Designing a minibinder against a bacterial IS200/IS605 family transposase

Target sequence: MVAQSLTKLLIHVIFSTKKRISWLDDEISLELYSYISKILENHNCDTLRIGGTENHIHILCVMAKNLSIGKIVEEIKTSSSKWIKTKNSKYKKFYWQYGYGAFSISSSHTDIVCDYISNQKQHHKIITFDDEFRRLLQKYDINFDEKHLSD

Starting binder: DEDDELIGPFVYGILDPEFQKKLQDLFKEAVKIAKKKSAEEGMKFVMEKGPELAFKFYEEDEEFESKEDAKDFAYDVLDIADMLIAVALAQ

In silico complex, binder last:
């Protein structure tokens, strides 16, 4: 008897290096994506696309029905962080950010999302707002501290 | 359907329905602005509103262990918005 769900769960996962430091250079990036894809396969997830830039990663995959997103993301972060540090001493202080974004994607958007992920480095080379955003975020940081100063 | 949502429930270590709704509303508005004006204008909206939301959640929800984690989250919001806008304009 089979009362199986026929719903595919396409999940986009995104996370960055801690403080958005540009650790993910050309030397390590493609090997890192392959490493992450193997972790996903070992957990019965199908990798549709992995890409990113020097400071963040995009993953689109089909989630296994009995796997929590939190569990797979923690496995990816923990294992890849250890792996990265073994590749060269220059990565000795590598860290991922604390959190991650994860959300479902409609199957009708699969190709477009895959194209976006494949073109991440070129997209960010042409369109970048990191410096402006860093300054804006710093202003919020200062305003927050002032708002919460003790009387 | 053109209003086919690009993003479903958001999971960021936080499963607060109010947070999820506010974040989805922010992304929907950003995409709307981008379609009407430009990708740059949509991203400017996110750059202004995203940090406000992140610090509000840090203050109210305690899901972030530090202010640095909230700042990293604000970058995630920016990255997600960039993707959603790029995908929406490519359709």
């Amino acid at each position: 008897m089979v009362a199986q769900s026929l719903t595919k769960l396409l999940i986009h996962v995104i996370f960055s290096t801690k403080k958005r430091i540009s650790w993910l250079d050309d030397e390590i990036s493609l090997e890192l994506y392959s490493y992450i894809s193997k972790i996903l396969e070992n957990h019965n997830c199908d990798t549709l696309r992995i890409g990113g830039t020097e400071n963040h990663i995009h993953i689109l995959c089909v989630m296994a029905k009995n796997l929590s997103i939190g569990k797979i993301v923690e496995e990816i972060k923990t294992s890849s962080s250890k792996w990265i540090k073994t590749k060269n001493s220059k990565y000795k202080k590598f860290y991922w950010q604390y959190g991650y974004g994860a959300f479902s994607i409609s199957s009708s958007h699969t190709d477009i999302v895959c194209d976006y992920i494949s073109n991440q480095k070129q997209h960010h080379k042409i369109i970048t707002f990191d410096d402006e955003f860093r300054r804006l975020l710093q202003k919020y940081d200062i305003n927050f501290d002032e708002k919460h100063l003790s009387d | 359907d053109e209003d086919d949502e690009l993003i479903g429930p958001f999971v960021y270590g936080i499963l607060d329905p109010e947070f999820q709704k506010k974040l989805q509303d922010l992304f929907k508005e950003a995409v709307k602005i981008a379609k009407k004006k430009s990708a740059e204008e949509g991203m400017k909206f996110v750059m202004e509103k995203g940090p406000e939301l992140a610090f509000k959640f840090y203050e109210e929800d305690e899901e972030f262990e530090s202010k640095e984690d909230a700042k990293d989250f604000a970058y995630d919001v920016l990255d997600i918005a960039d993707m959603l806008i790029a995908v929406a304009l490519a359709q």

Every structure and binding outcome described here is a computational prediction, not a measurement.

1. Problem: What does P9S/M47A do to the starting binder? Solution: It is predicted to strengthen binding, and this candidate becomes the reference. Pro9, in the first helix, only grazes the target, whereas serine hydrogen-bonds to the backbone of target Ser104. Nearby, binder Gly13 gains a backbone hydrogen bond with target Tyr100. In the third helix, Met47 contacts target Phe129, Glu132, Phe133 and Leu136, and alanine keeps only Phe133. The new bonds may outweigh that loss, but neither substitution is tested alone.

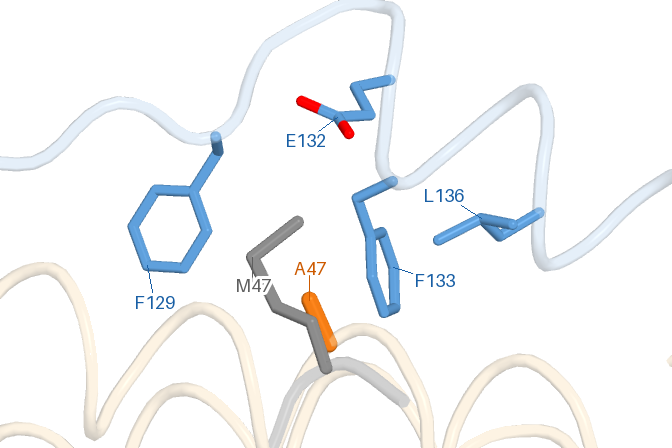
M47A, with the old side chain in gray, the new one in orange, and target Phe129, Glu132, Phe133 and Leu136 in blue. These views use one predicted model apiece and draw its polar contacts as dashes; only those that persist from model to model count as bonds in the text.

2. Problem: How does Y12H/Y75W compare with the reference? Solution: Predicted binding is greatly reduced. The binder's loop residue Tyr12 hydrogen-bonds to target Gln97 and lies against Gly99 and Tyr100; histidine only brushes Tyr100. In the fourth helix, tryptophan at 75 adds target Asp130 and Arg134 to tyrosine's contacts, but both hydrogen bonds gained in candidate 1 disappear. A loosened loop may cost more than the larger ring offers.

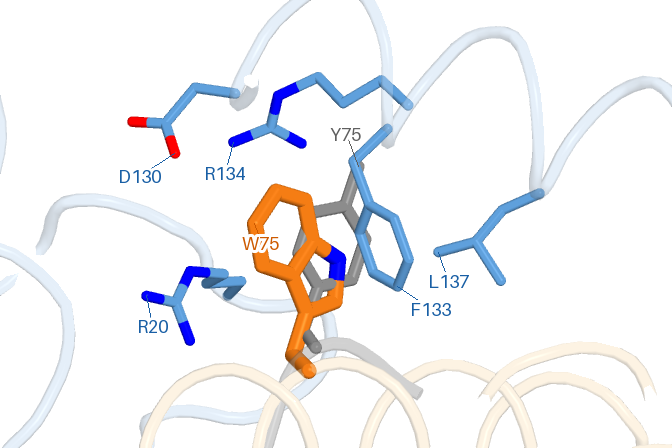
Y75W beside target Arg20, Asp130, Phe133, Arg134 and Leu137.

3. Problem: What follows from E68K/D76L in the fourth helix? Solution: This candidate ranks far lower. Binder Asp76 hydrogen-bonds to target Ser16 and Gln97, which leucine cannot do; it rests on target Ile14 and Tyr100 instead. Glu68 has little contact with target Lys19, and its replacement brings a like charge close to that lysine. Lost hydrogen bonds and repulsion could both contribute.

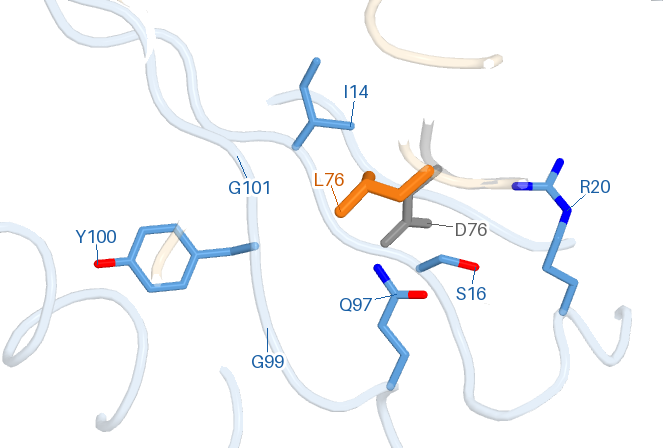
D76L among target Ile14, Ser16, Gln97 and Tyr100.

4. Problem: What is the effect of E59D/D72N? Solution: The pair is predicted to weaken binding. In the third helix, aspartate at 59 preserves glutamate's salt bridge with target Lys147. In the fourth, neutral asparagine at 72 still touches target Gln97 but gives up aspartate's salt bridge with Lys18 and its hydrogen bond to the Lys19 backbone. Binder Asp69 also loses its bridge to Lys18, so weaker pairing with this basic loop is the likelier cause.

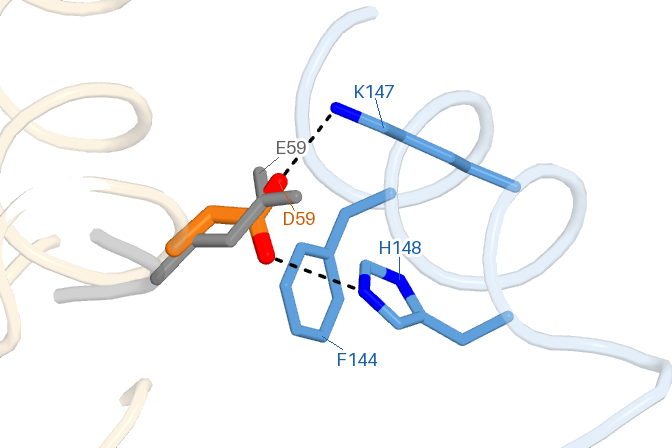
E59D beside target Phe144, Lys147 and His148.

5. Problem: How does the binder fare with D69K/Q91N? Solution: It ranks lower. Lysine at 69 lies against target Tyr98 in place of aspartate's salt bridge with Lys18, and binder Asp72 loses its bridge to that lysine too. The binder's terminal residue, 91, makes only glancing contact in either form. The charge reversal beside a basic loop is therefore the more plausible explanation.

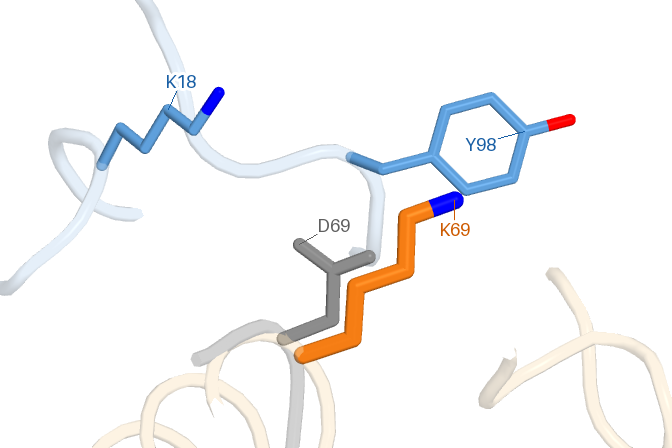
D69K with target Lys18 and Tyr98.

6. Problem: What happens with D76W/D79W? Solution: The change is computed to be highly unfavorable. Tryptophan at 76 trades hydrogen bonds to target Ser16 and Gln97 for contact with Tyr100 and Gly101. At 79, it spreads over target Ser16, Arg20, His56 and Ile126 but forfeits aspartate's salt bridge with Arg20. Binder Tyr12 and Gly13 lose their hydrogen bonds, suggesting that the bulky rings crowd the neighboring loop.

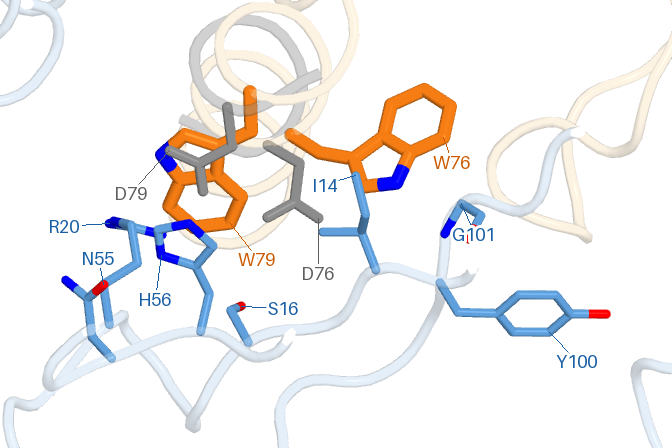
D76W and D79W near target Ser16, Arg20, His56, Tyr100 and Gly101.

7. Problem: Where does E52I/L84I stand? Solution: Predicted binding is essentially unchanged, and the reference stays. Isoleucine at 52, in the third helix, meets target Tyr140 just as glutamate does, so that contact seems not to need a charge. At 84, in the fourth helix, isoleucine maintains leucine's hydrophobic contact with target Phe103.

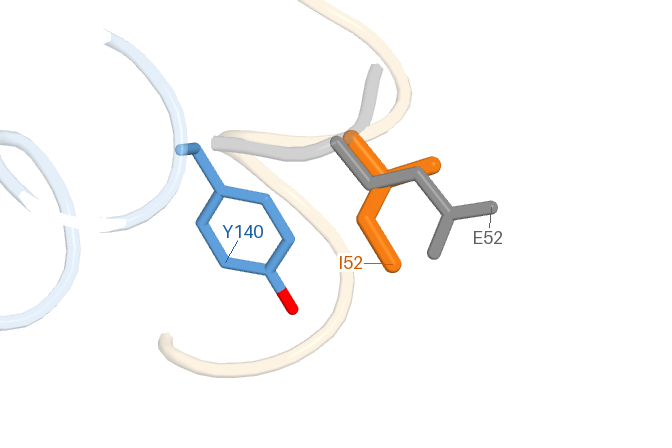
E52I next to target Tyr140.

8. Problem: What comes of Y12S/D82A? Solution: The candidate ranks far lower, and the complex cannot be modelled reliably. In the reference, binder Tyr12 hydrogen-bonds to target Gln97, and binder Asp82 to target Tyr116 and His123. Serine probably lacks the reach for the first bond, and alanine's side chain cannot make the others. Without a trustworthy structure, this remains an inference.

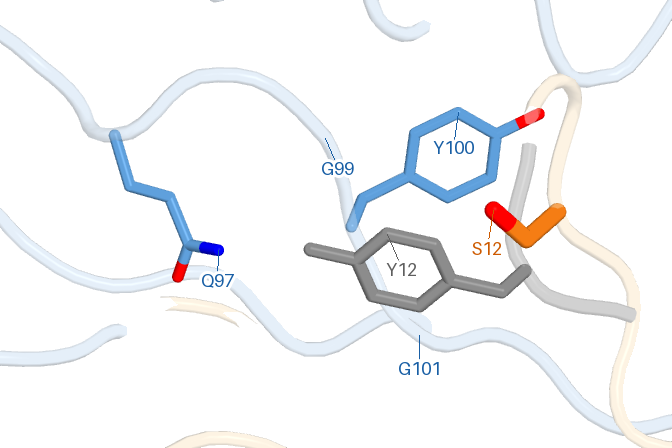
Y12S with target Gln97, Gly99, Tyr100 and Gly101.

9. Problem: How does S9V/L84V affect the binder? Solution: It is predicted to weaken binding sharply. Valine at 9 has no hydroxyl to bond with the backbone of target Ser104. At 84, valine has no stable contact, apparently falling short of target Phe103, which both leucine and isoleucine reach. Binder Leu6 loses Phe103 as well. Either substitution could loosen this region.

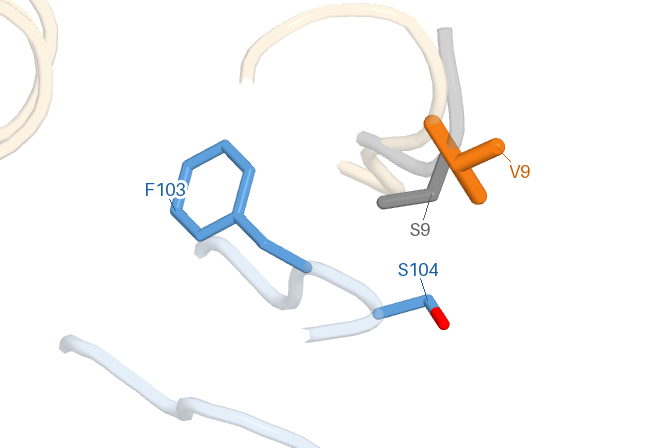
S9V beside target Phe103 and Ser104.

10. Problem: What is the result of Y12P/D79F? Solution: Predicted binding falls steeply. Proline at 12 sustains none of tyrosine's contacts and may distort the loop, since binder Leu6 and Ser9 also detach from target Phe103 and Ser104. Phenylalanine at 79 keeps the contact with target His56 but cannot form aspartate's salt bridge with Arg20. Their separate costs are unknown.

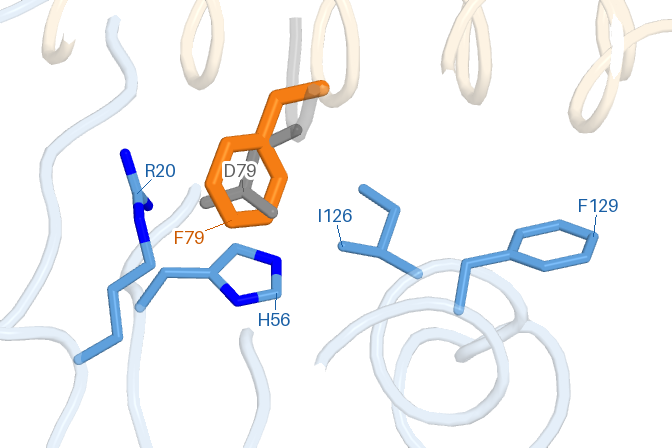
D79F near target Arg20, His56, Ile126 and Phe129.

11. Problem: How does Y12F/F73Y rank? Solution: It ranks far below the reference. Phenylalanine at 12 lacks the hydroxyl suited to bonding with target Gln97 and holds no lasting contact, while binder Phe10 loses target Gly101. Position 73, in the fourth helix, only skims Gln97 with either ring. This points to the Tyr12 hydroxyl as an anchor, although an effect of Tyr73 is not excluded.

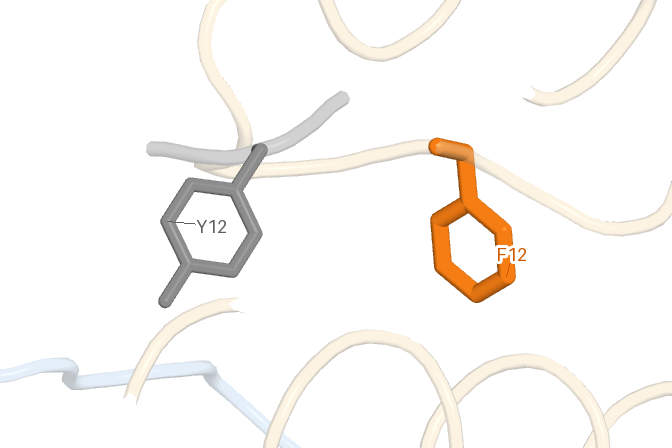
Y12F, with the old binder laid onto the new pose and no target residue close enough to be drawn.

12. Problem: What does D79I/M83F do in the fourth helix? Solution: It is computed to be favorable, and this candidate becomes the reference. Isoleucine at 79 keeps target His56 and adds target Ile14. Aspartate's salt bridge with Arg20 goes, but binder Glu68 and Asp72 now pair with that arginine. Phenylalanine at 83 retains methionine's contacts with target His12, Phe103 and Tyr116 and also reaches Val113. Fuller hydrophobic packing is a plausible reason, with the credit undivided between the substitutions.

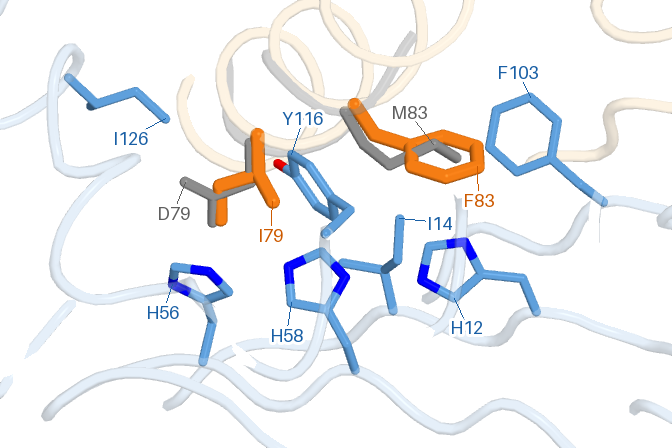
M83F and D79I against target His12, Ile14, His56, Phe103 and Tyr116.

13. Problem: What difference does K71Q/I79V make? Solution: The candidate ranks about level, so the reference is kept. Glutamine at 71, in the fourth helix, replaces lysine's salt bridge to target Asp141 with a hydrogen bond and still touches Leu137. Valine at 79 keeps target His56 but loses target Ile14. Neither that salt bridge nor the Ile14 contact appears essential.

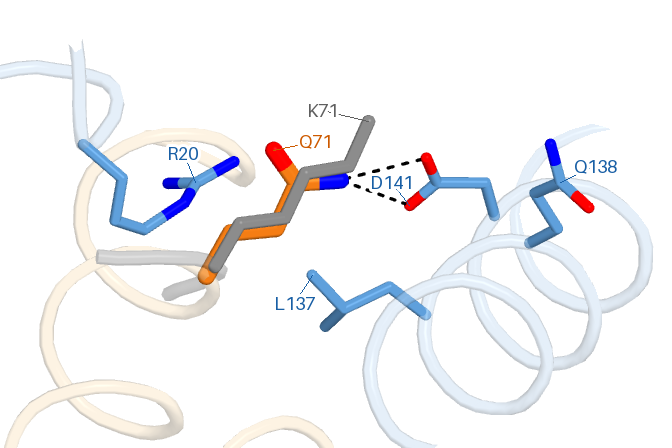
K71Q near target Arg20, Leu137, Gln138 and Asp141.

14. Problem: How does the design respond to E52L/F83K? Solution: Predicted binding is much reduced, and no dependable structure of the complex emerges. Binder Glu52 contacts target Tyr140 in the reference, and this position has already accepted isoleucine. Suspicion therefore falls on lysine at 83, which would put a charge in the largely nonpolar site that phenylalanine fills among target Phe103, Val113 and Tyr116.

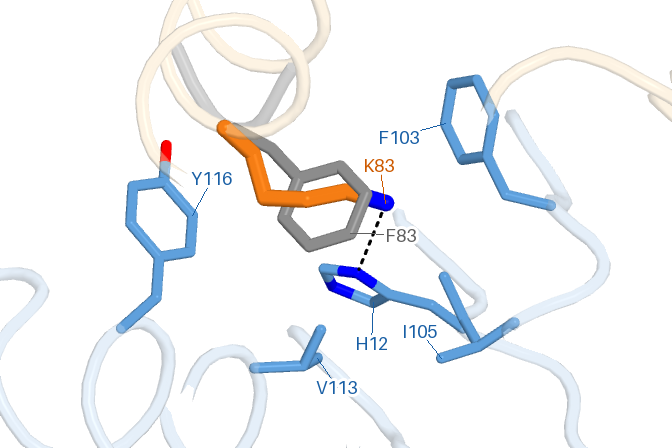
F83K with target His12, Phe103, Ile105, Val113 and Tyr116.

15. Problem: What is the outcome of K67L/Q91D? Solution: The pair is computed to be roughly neutral and is not carried forward. Leucine at 67, in the fourth helix, preserves lysine's contact with target Phe144 without the salt bridge to Asp145. Aspartate at 91 loses glutamine's hydrogen bond to target His109. Both polar links seem dispensable, perhaps because water competes for them.

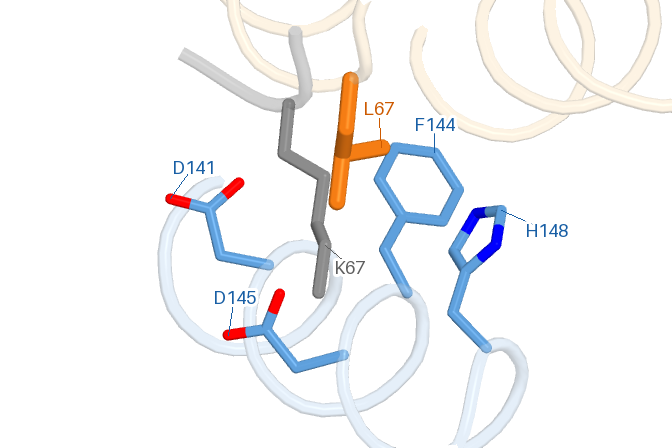
K67L beside target Asp141, Phe144, Asp145 and His148.

16. Problem: What does L6M/V11A bring about? Solution: It is predicted to weaken binding greatly. Methionine at 6, in the first helix, does not hold leucine's contact with target Phe103. In the loop, alanine at 11 loses valine's backbone hydrogen bond with target Ala102, and binder Ser9 parts from target Ser104. Valine's branched side chain may favor the extended shape that backbone pairing requires, though the two effects are not separated.

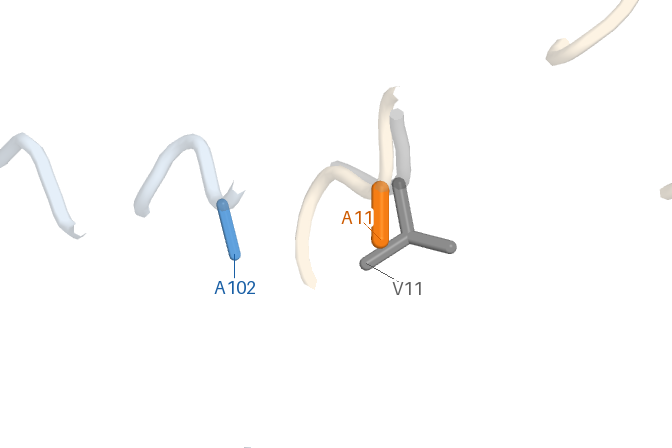
V11A next to target Ala102.

The best design is candidate 12, which carries P9S/M47A/D79I/M83F. It ranks far higher than the start and has a confidently predicted interface.

Final binder: DEDDELIGSFVYGILDPEFQKKLQDLFKEAVKIAKKKSAEEGMKFVAEKGPELAFKFYEEDEEFESKEDAKDFAYDVLIIADFLIAVALAQ

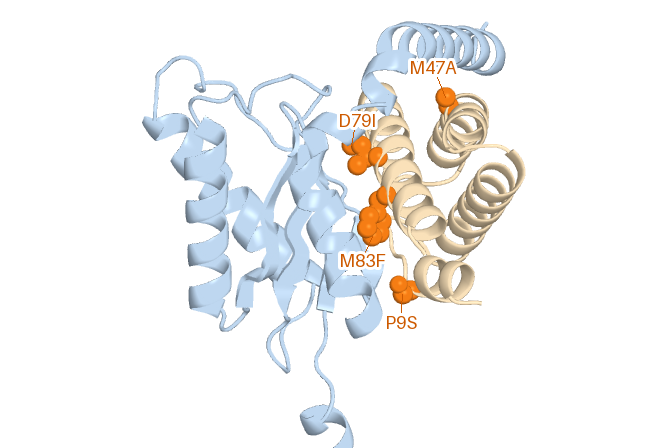
The final complex, with the target in pale blue, the binder in pale orange and the side chains that differ from the start as orange spheres.

The predictions favor a binder that lies along target residues 97 to 104, with Leu6 against Phe103, Ser9 bonding to Ser104, the Val11 and Gly13 backbones paired with the target, and Tyr12 reaching Gln97. Every candidate that replaces Tyr12 ranks far lower, although each carries a second substitution.

In the binder's fourth helix, they favor a compact branched residue at 79, phenylalanine at 83, and leucine or isoleucine at 84. Acids at 68, 69 and 72 suit the target's loop from Lys18 to Arg20, while Asp76 and Asp82 supply hydrogen bonds. Binder Pro51, Phe55, Tyr58, Tyr75 and Leu78 cover the hydrophobic surface from target Phe133 to Phe144, but are tested little or not at all. Positions 52, 67, 71 and 91 allow some variation.

The predictions argue against positive charge facing the basic loop, large rings at 76 and 79, lysine at 83, and substitutions that disturb the binder's pairing with the target backbone.